A binder for this PadR family transcriptional regulator from Streptomyces faced a mixed chemical problem. The site sets aromatic rings and other greasy side chains among glutamates and arginines, so an antibody has to cover the nonpolar parts without stranding charges away from water.

The target sequence: MTLPTITVLDVLANSAGENIHGLEICSRAHLGTGTVYPMLSRLEKAGLVSARWEDDQTWQEAANEEWRPRRRYYEITGAGKVALTESQQKPKFRARTAQAEDV

The starting antibody Fv: VH: EVQLVQSGAEVKKPGESLKISCKGSGYKFTDHLIGWVRQMPGKGLEWMGDIESSDTEATYSEKFKVQVTISADKSISTAYLQWSSLKASDTAMYYCARVYYDFDRDKLALVFYWGQGTLVTVSS VL: DIVMTQTPLSLSVTPGQPASISCRSSQSLVDSDGDINLHWYLQKPGQSPQLLIYKASNRRSGVPDRFSGSGSGTDFTLKISRVEAEDVGVYYCSQTDEYPVTFGQGTKVEIK

Predicted complex (target, then binder):
């Protein structure tokens, strides 16, 4: 697993119980949409991440003032947590992925 | 209340650099993009480009791709439009706008909110 | 880029009379989900643009019901059933079907 992939899975693991969408994942991981969205697609296909659409009631309340489409929310799966834990049996390199914070 | 507050009007000479700002408030800044729109004196609206609020990626209309730099600082909810060397033809009103882009469906959605505009005048 | 063509470019209207603005796109603005990615803005004198109509026919909250949008495919119309003094400004159609966002040339509406 690549270091950006580990970072995204870690963000999702630390977001348990939240409704987290792709732009929020980008923000927390310090990665662009061009990296994160293709990765989320691969992770979902591999069963490491699951996704669901925003529920109708929440969306209707938010869209009452200004329309937007329903958001897609992402969660780490049990298989994803196992994969993350196995990749973390060595010292974690998250600080290197967040390079501005390393210096 | 959603607000986009832009930096004040600028009077510059050709060849000078400039960086103007757009500060968003009243919403979760990281949920949206900020787009920039040019309006030349007496003319219509032109989309220049936009940036993710996470400050990692900007997308440009081809016309503006090498003319300006678009950036953001999510820690202060601010987007920027920047010229390294202004020309007289850069004289225009510049608006920022809050953009919802649906990356899951790869669709640009809507612009509901605009900043008040920043007038940039470039003359000798 | 999708070209947006507005007609007329200027319109002088007696207060209380109807006004109609046409917008034509160089390609269909109906996407695979069936959404019509055409929007209308008003820029009042000295102000920023403001959204009036989105997705061809939906009024933004707070927009008076004298404003209506219609059309699909490549041909769209904005109608004002009774023009008021506060409706003066430049009207733009805009498409968000394909990047970059593009605008019509604008239609200046004046009271005569």
């Amino acid at each position: 697993m690549t270091l950006p992939t580990i970072t995204v899975l870690d963000v999702l693991a630390n977001s348990a119980g939240e409704n987290i969408h792709g732009l929020e994942i980008c923000s927390r991981a310090h990665l662009g949409t061009g990296t994160v969205y293709p990765m989320l697609s691969r992770l979902e296909k591999a069963g490491l991440v699951s996704a669901r659409w925003e529920d109708d009631q929440t969306w209707q309340e938010a869209a009452n003032e200004e329309w937007r489409p329903r958001r897609r929310y992402y969660e780490i799966t049990g298989a994803g947590k196992v994969a993350l834990t196995e990749s973390q049996q060595k010292p974690k390199f998250r600080a290197r992925t967040a390079q501005a914070e390393d210096v | 209340e959603v607000q986009l507050v832009q930096s004040g009007a600028e009077v510059k000479k050709p060849g000078e650099s400039l960086k103007i700002s757009c500060k968003g408030s009243g919403y979760k800044f990281t949920d949206h993009l900020i787009g920039w729109v040019r309006q030349m004196p007496g003319k219509g609206l032109e989309w220049m480009g936009d940036i993710e609020s996470s400050d990692t990626e900007a997308t440009y209309s081809e016309k503006f791709k090498v003319q300006v730099t678009i950036s953001a600082d999510k820690s202060i909810s601010t987007a920027y439009l920047q010229w390294s060397s202004l020309k007289a033809s850069d004289t225009a009103m510049y608006y920022c706008a809050r953009v919802y882009y649906d990356f899951d469906r790869d669709k640009l959605a809507l612009v509901f909110y605009w900043g008040q505009g920043t007038l940039v005048t470039v003359s000798s | 880029d999708i070209v947006m063509t507005q007609t007329p470019l200027s319109l002088s209207v007696t207060p209380g009379q109807p006004a109609s603005i046409s917008c034509r796109s160089s390609q269909s603005l109906v996407d695979s989900d069936g959404d019509i990615n055409l929007h209308w803005y008003l820029q009042k004198p000295g102000q920023s643009p403001q959204l009036l109509i989105y997705k061809a026919s939906n009024r933004r909250s707070g927009v008076p019901d004298r404003f209506s949008g219609s059309g699909s495919g490549t041909d769209f119309t904005l109608k004002i059933s009774r023009v008021e003094a506060e409706d003066v400004g430049v009207y733009y159609c805009s498409q968000t079907d394909e990047y970059p966002v593009t605008f019509g040339q604008g239609t200046k509406v004046e009271i005569k």

Every structure and binding effect here came from a computational model, so each is a plausible estimate and none was measured. Binder residues are labelled heavy or light and numbered sequentially along each chain, with no antibody numbering scheme.

## Step 1: Heavy 56 and 105

The first step changed heavy threonine 56 to glutamine and heavy arginine 105 to isoleucine. The threonine had no consistent partner, while the arginine lay against target Trp53 and hydrogen-bonded to the backbone of Arg70. Under this variant, interaction with the target was predicted to be disfavoured. No reliable binding geometry emerged. Isoleucine's side chain cannot hydrogen-bond, a possible cost, though either mutation could have been responsible.

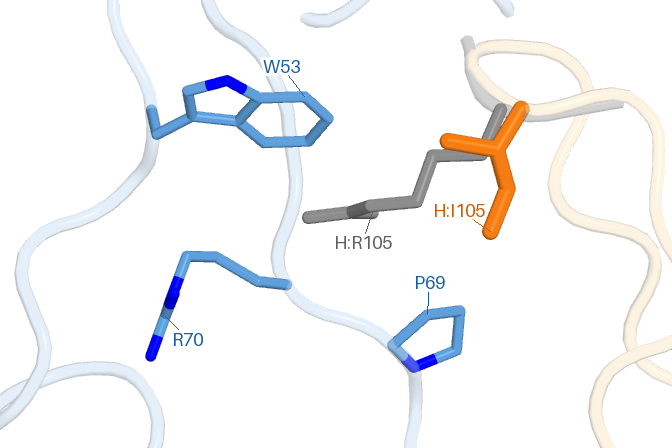
Heavy arginine 105 to isoleucine near target Trp53, Pro69 and Arg70, with the old side chain gray, the new one orange and target residues blue. These views use one predicted model apiece and draw its polar contacts as dashes; the description keeps to bonds found in a majority of the models.

## Step 2: Heavy 52 and 104

Next came heavy glutamate 52 to asparagine and heavy aspartate 104 to tyrosine. The glutamate had hydrogen-bonded to target Thr33, and the aspartate had touched target Arg72 and hydrogen-bonded to Tyr74. Given both mutations, the variant was expected to surpass the start in binding, and it became the best design so far.

Heavy Asn52 bonded to the backbone of target Leu31, heavy Tyr104 rested against target Trp53 and Arg72, and heavy Leu33 reached target Leu23. Extra nonpolar contact may have helped, as may shedding negative charge.

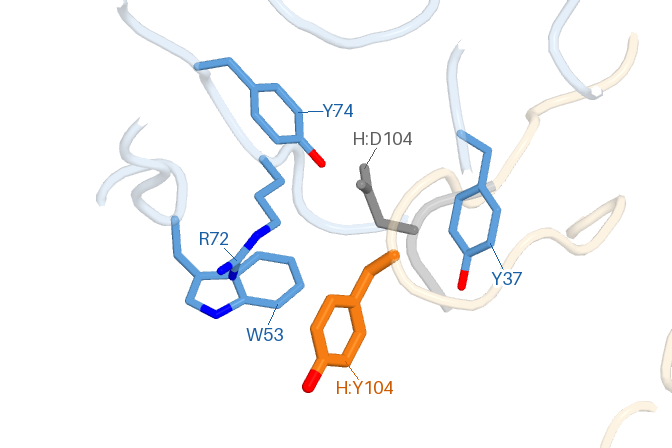
Heavy aspartate 104 to tyrosine among target Tyr37, Trp53, Arg72 and Tyr74.

## Step 3: Heavy 31 and 112

This step paired heavy aspartate 31 to arginine with heavy phenylalanine 112 to lysine. The aspartate, though close to target Glu24, had a hydrogen bond to His21 and a salt bridge to Arg71. The phenylalanine leaned on target Glu66 and Trp67. My read of the prediction: probably a large loss in affinity. The binder could not be placed with confidence. Reversing a charge beside target Arg71 and removing a ring from Trp67 were both plausible costs.

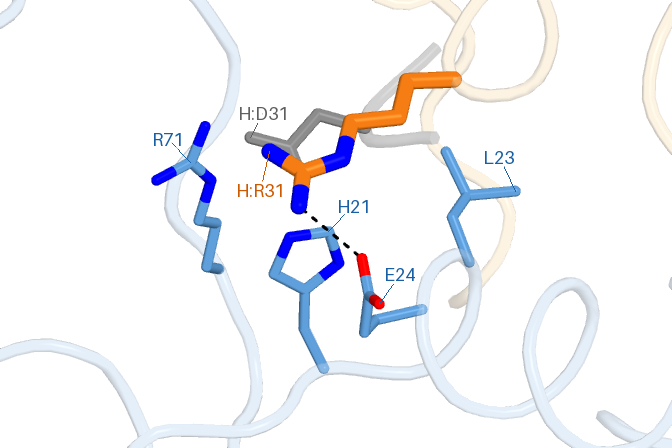
Heavy aspartate 31 to arginine beside target His21, Leu23, Glu24 and Arg71.

## Step 4: Heavy 31 and 110

Heavy aspartate 31 to arginine appeared again, now with heavy leucine 110 to alanine, shortening a side chain that touched target Trp67. Carrying these mutations, the binder was predicted to attach far less firmly. There was no dependable complex to inspect. The shared arginine was a natural suspect, but both variants also altered a neighbour of target Trp67.

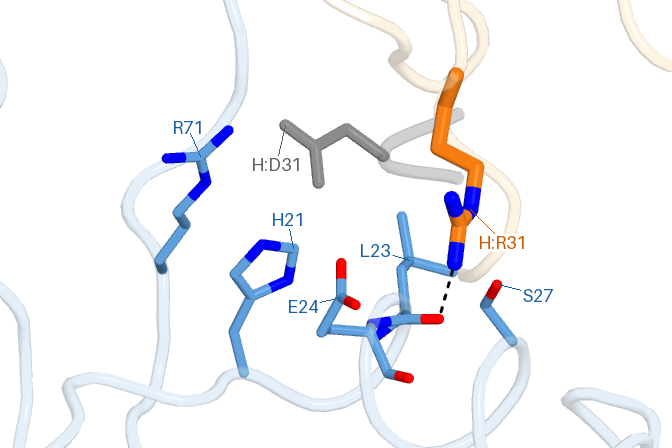
Heavy aspartate 31 to arginine with target His21, Leu23, Glu24, Ser27 and Arg71.

## Step 5: Heavy 30 and 103

The mutations were heavy threonine 30 to arginine and heavy phenylalanine 103 to asparagine. The threonine had hydrogen-bonded to target Glu24 and touched Ser27, while the ring nestled among target Gly22, Val36, Tyr37 and Leu40. Under this pair, the modelled interaction was strongly disfavoured. The binder's position was uncertain, but a small polar amide seemed a poor substitute in such nonpolar surroundings.

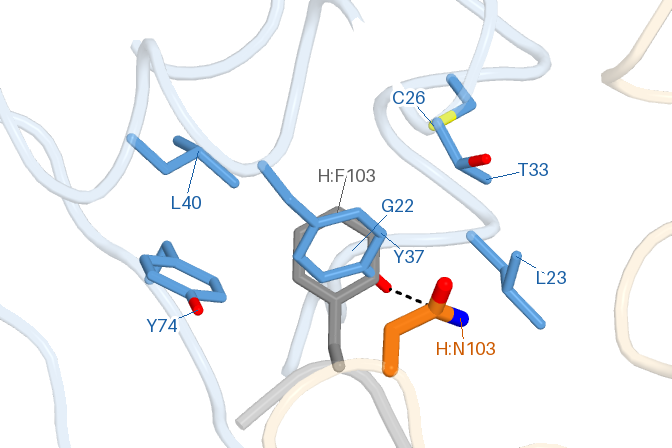
Heavy phenylalanine 103 to asparagine amid target residues including Gly22, Leu23, Tyr37 and Leu40.

## Step 6: Heavy 33 and 106

Heavy leucine 33 to tryptophan came with heavy aspartate 106 to leucine. The old residues touched target Leu23 and Tyr37, respectively. Given these changes, the variant was expected to fall short of the best design so far in binding. Neither new residue kept a stable contact, and the binder shifted, losing heavy Lys28's salt bridge to target Glu24 and heavy Asp31's bond to target His21. Tryptophan may have been too bulky for the leucine's place.

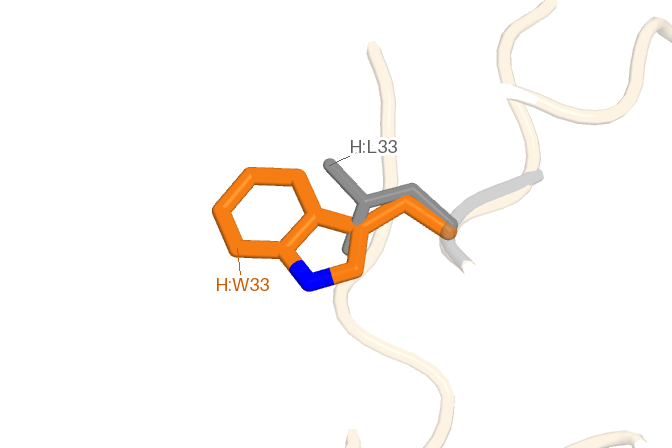
Heavy leucine 33 to tryptophan, with the old binder overlaid on the new pose and no target residue near enough to draw.

## Step 7: Heavy 57 and 112

This step took heavy glutamate 57 to lysine and heavy phenylalanine 112 to glutamine. The glutamate had hydrogen-bonded to the backbone of target Gly32, and the ring had lain against target Glu66 and Trp67. The computed verdict was a probable gain in affinity, and both mutations were kept.

The new contacts did little to explain it: the lysine had no regular partner and the glutamine only grazed target Glu66. The benefit may have come from the binder's repositioning. Heavy Asp31 left the like-charged target Glu24 for Leu23, and heavy Asn52 bonded to target Thr33, although heavy Lys28 lost its salt bridge.

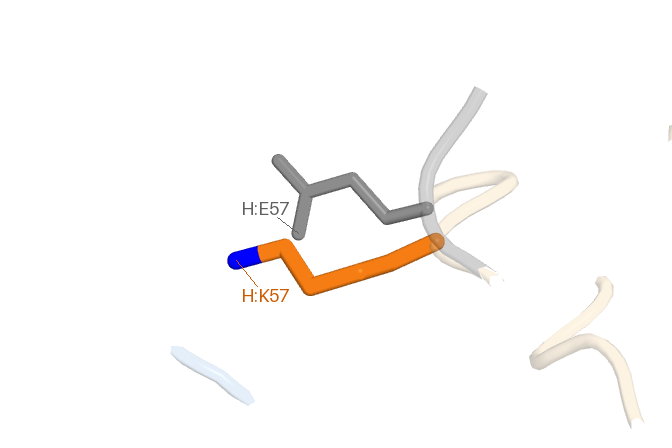
Heavy glutamate 57 to lysine, with the old binder overlaid on the new pose and no target residue within drawing range.

## Step 8: Heavy 104

A single mutation, heavy tyrosine 104 to aspartate, replaced the ring beside target Trp53 and Arg72 with the starting residue. Carrying it, the binder was predicted to attach more firmly, making this the best design so far. Aspartate kept both contacts, added target Tyr37 and hydrogen-bonded to Tyr74. An acid probably suited the nearby arginine and hydroxyl group. In hindsight, heavy Asn52 may have driven step 2, though the binder had since moved.

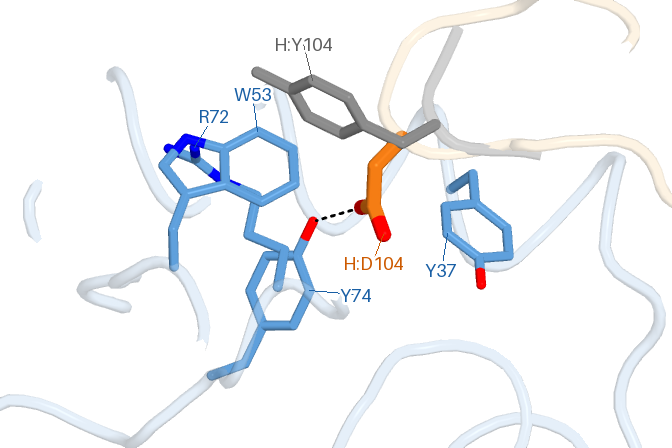
Heavy tyrosine 104 to aspartate among target Tyr37, Trp53, Arg72 and Tyr74.

## Step 9: Heavy 28 and 103

Heavy lysine 28 to serine accompanied heavy phenylalanine 103 to lysine. The old lysine hydrogen-bonded to target Ser27, and the ring by now sat against target Leu23, Thr33 and Tyr37. Under this variant, binding was computed to be heavily disfavoured. No trustworthy arrangement resulted, perhaps because burying a charge in that largely nonpolar patch was too costly.

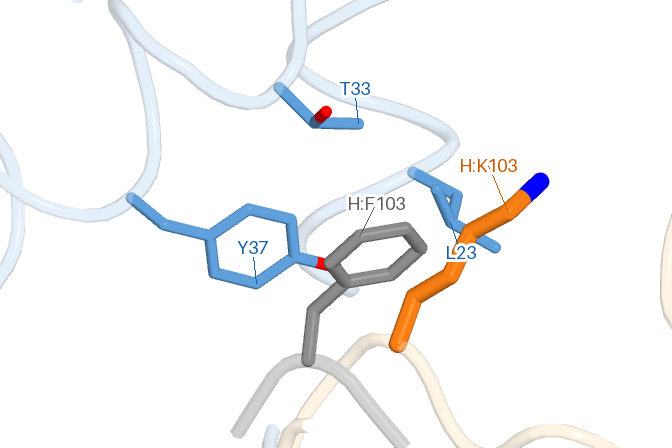
Heavy phenylalanine 103 to lysine beside target Leu23, Thr33 and Tyr37.

## Step 10: Heavy 112

Heavy glutamine 112 to tyrosine altered a residue that just brushed target Glu66. Given this mutation alone, the variant was expected to fall far short of the best design so far in binding. The tyrosine found no lasting contact, while heavy Tyr100 gained one with target Trp67. A rigid ring may have fitted poorly here, but the contacts did not explain so large a drop.

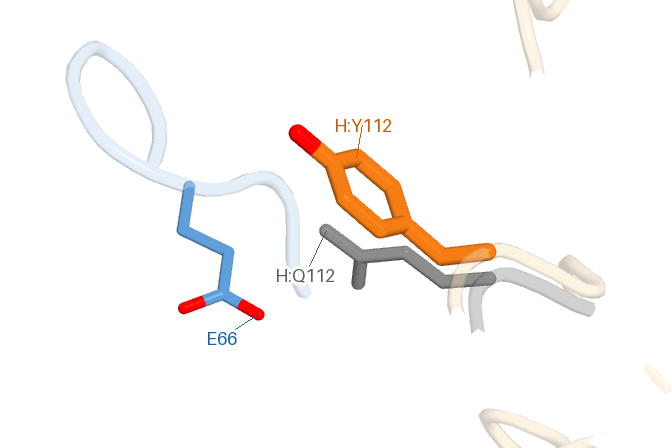
Heavy glutamine 112 to tyrosine near target Glu66.

## Step 11: Heavy 100 and 102

Next were heavy tyrosine 100 to lysine and heavy aspartate 102 to serine. Both old residues touched target Pro69, and the tyrosine also met Arg68. My read of the modelling: probably a steep loss in affinity. Serine stayed on target Pro69, while lysine lay against Trp67. Both mutations made the loop more positive, which may have been unwelcome on an arginine-rich stretch of the target.

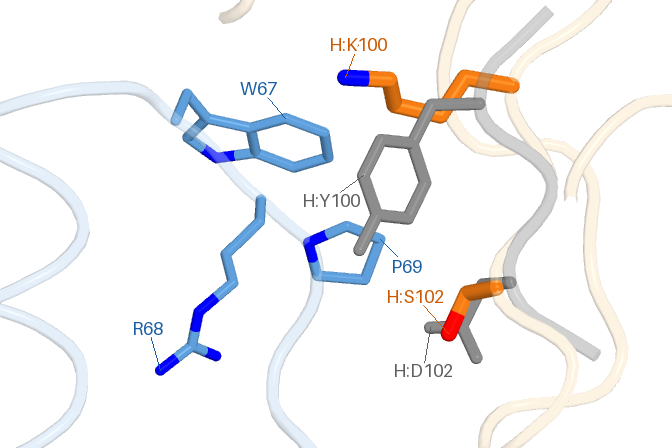
Heavy tyrosine 100 to lysine and heavy aspartate 102 to serine near target Trp67, Arg68 and Pro69.

## Step 12: Heavy 104 and light 54

This step combined heavy aspartate 104 to glycine with light tyrosine 54 to glutamate. The aspartate had touched target Tyr37, Trp53 and Arg72 and bonded to Tyr74, while the framework tyrosine flanked target Trp67. Carrying both, the binder was expected to hold on much less firmly. It shifted, with the glutamate still against target Trp67 but the glycine only skimming Tyr37, Trp53 and Arg72. Losing the aspartate's side chain and hydrogen bond likely contributed.

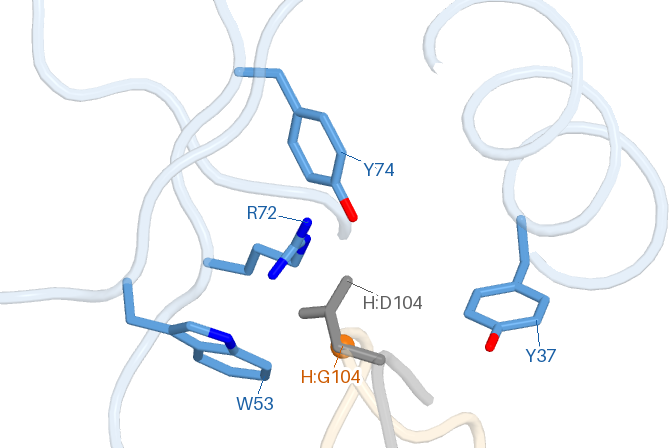
Heavy aspartate 104 to glycine among target Tyr37, Trp53, Arg72 and Tyr74.

## Step 13: Heavy 30 and 104

Heavy threonine 30 to valine, at a position scarcely touching target Thr33, joined heavy aspartate 104 to glycine, at the partner of target Tyr74. Under this combination, the predicted interaction was sharply disfavoured. The binder moved, leaving valine in faint contact with target Leu23 and Ser27, and glycine with Trp53. Two large losses now shared the glycine, which implicated it without isolating it.

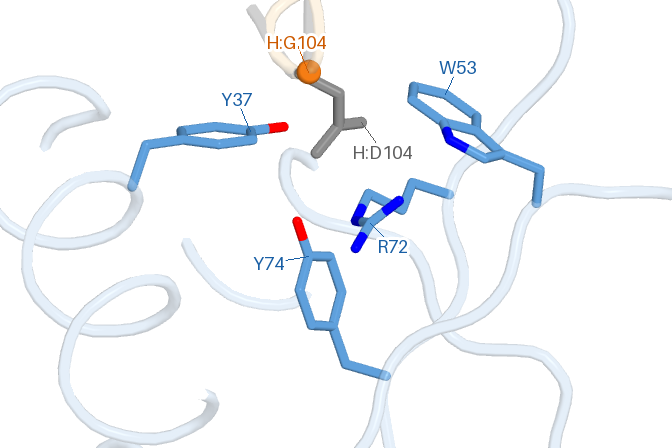
Heavy aspartate 104 to glycine, shown with target Tyr37, Trp53, Arg72 and Tyr74.

## Step 14: Heavy 103 and 113

Heavy phenylalanine 103 to glutamate came with heavy tyrosine 113 to glutamate. The phenylalanine had covered target Leu23, Thr33 and Tyr37, and the tyrosine had hydrogen-bonded to target Glu66. Given these two acids, binding was expected to trail the best design so far by a wide margin. The complex was too uncertain to interpret. One acid probably faced a greasy patch and the other a like charge.

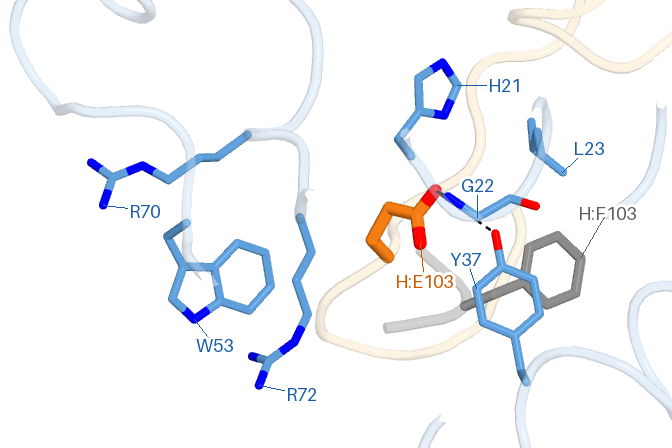
Heavy phenylalanine 103 to glutamate amid target residues including Leu23, Tyr37, Trp53 and Arg72.

## Step 15: Heavy 103

Heavy phenylalanine 103 to tyrosine added one hydroxyl to the ring against target Leu23, Thr33 and Tyr37. The prediction read as a probable loss in affinity. The ring kept all three neighbours, but heavy Asp104 lost touch with target Tyr37. The hydroxyl may have crowded the site or been costly to bury.

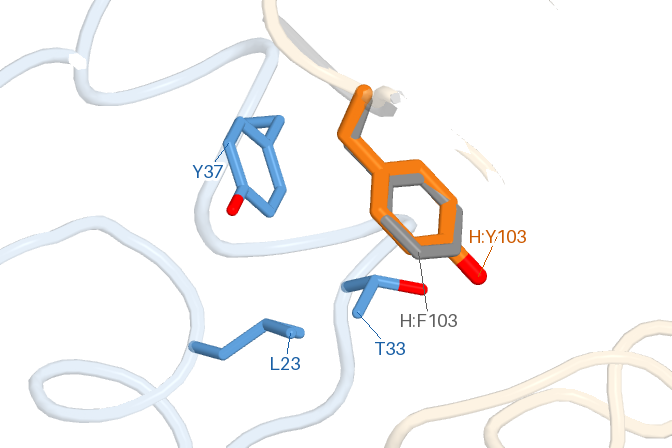
Heavy phenylalanine 103 to tyrosine beside target Leu23, Thr33 and Tyr37.

## Step 16: Heavy 54

Heavy serine 54 to asparagine changed a residue that hydrogen-bonded to both the backbone and side chain of target Thr33. Carrying it, the binder was predicted to attach about as firmly, so serine stayed. Asparagine kept the backbone bond and touched target Gly32 as well as Thr33, perhaps offsetting the missing side-chain bond.

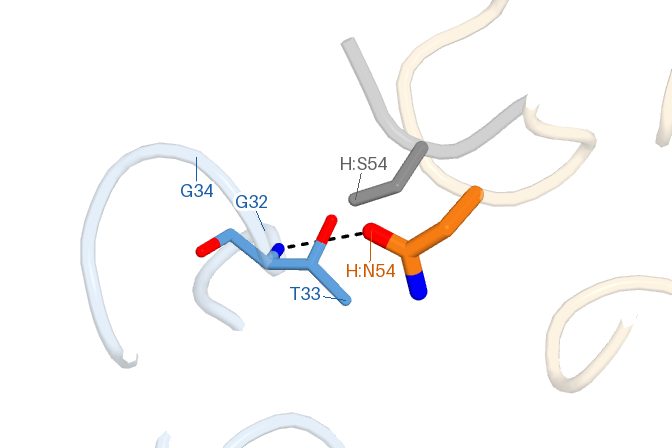
Heavy serine 54 to asparagine alongside target Gly32, Thr33 and Gly34.

## Step 17: Heavy 100 and 104

This step changed heavy tyrosine 100 to glutamate and heavy aspartate 104 to glutamate. The tyrosine had rested on target Arg68 and Pro69, and the aspartate among target Tyr37, Trp53, Arg72 and Tyr74. Under this variant, interaction was predicted to be favoured, and both mutations were carried forward.

Heavy Glu104 kept the aspartate's contacts and now pressed against target Tyr74 as well as bonding to it. Heavy Glu100 met target Trp67, whose backbone gained a hydrogen bond with heavy Gln112. Longer reach and added negative charge near the target's arginines could each have helped.

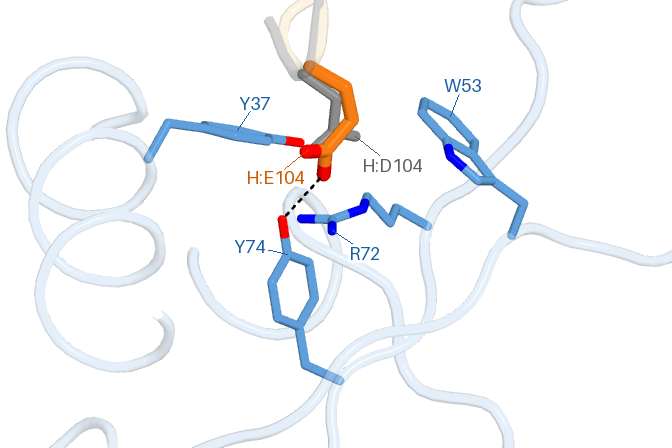
Heavy aspartate 104 to glutamate among target Tyr37, Trp53, Arg72 and Tyr74.

## Step 18: Heavy 112 and 113

Heavy glutamine 112 to isoleucine was paired with heavy tyrosine 113 to asparagine. The old residues hydrogen-bonded to the target's Trp67 backbone and Glu66, respectively. Given this pair, the variant was expected to bind less well than the best design so far. Isoleucine hardly reached target Glu66, and asparagine had no stable partner. The two lost bonds apparently outweighed new contacts made by heavy Asp55 and Glu100.

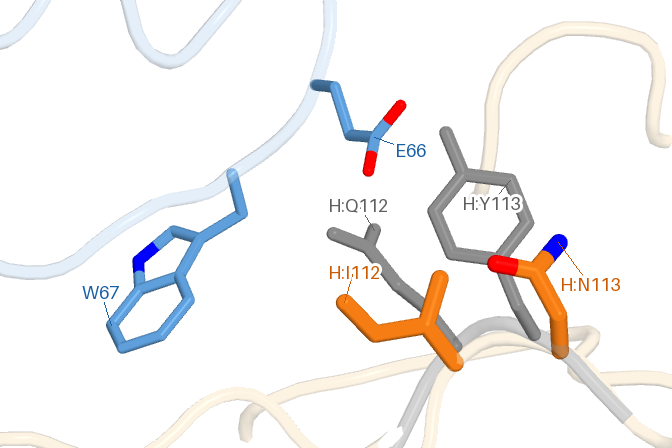
Heavy glutamine 112 to isoleucine and heavy tyrosine 113 to asparagine near target Glu66 and Trp67.

## The design and the site

The best design overall came from step 17 and was predicted to bind far better than the start. It differed by heavy Asn52, Lys57, Glu100, Glu104 and Gln112.

Its sequence: VH: EVQLVQSGAEVKKPGESLKISCKGSGYKFTDHLIGWVRQMPGKGLEWMGDINSSDTKATYSEKFKVQVTISADKSISTAYLQWSSLKASDTAMYYCARVEYDFERDKLALVQYWGQGTLVTVSS VL: DIVMTQTPLSLSVTPGQPASISCRSSQSLVDSDGDINLHWYLQKPGQSPQLLIYKASNRRSGVPDRFSGSGSGTDFTLKISRVEAEDVGVYYCSQTDEYPVTFGQGTKVEIK

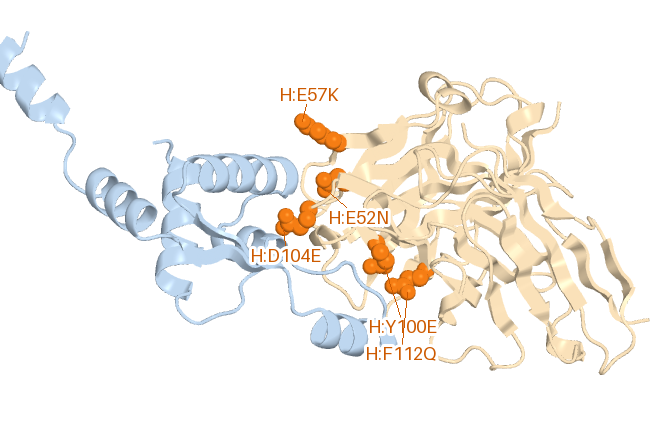
The whole final complex, with the target pale blue, the binder pale orange and side chains that differ from the start as orange spheres.

The predictions favoured an interface built around the third heavy-chain loop. At heavy 103 they preferred phenylalanine against target Leu23, Thr33 and Tyr37, where even tyrosine fell short. At heavy 104 they preferred an acid beside target Arg72, hydrogen-bonded to Tyr74.

A second patch centred on target Trp67, surrounded by heavy Glu100, Ala109 and Leu110 and light Tyr54 and Lys55, with heavy Gln112 bonding to its backbone. Target Glu66 took a salt bridge from heavy Arg98 and a hydrogen bond from heavy Tyr113. Small polar residues at heavy 52 and 54 supplied hydrogen bonds to target Thr33.

The predictions argued directly against tyrosine at heavy 112. With less certainty, since these mutations came in pairs, they also favoured avoiding polar or charged replacements at heavy 103, glycine at heavy 104, arginine at heavy 31 and extra positive charge around heavy 100 and 102.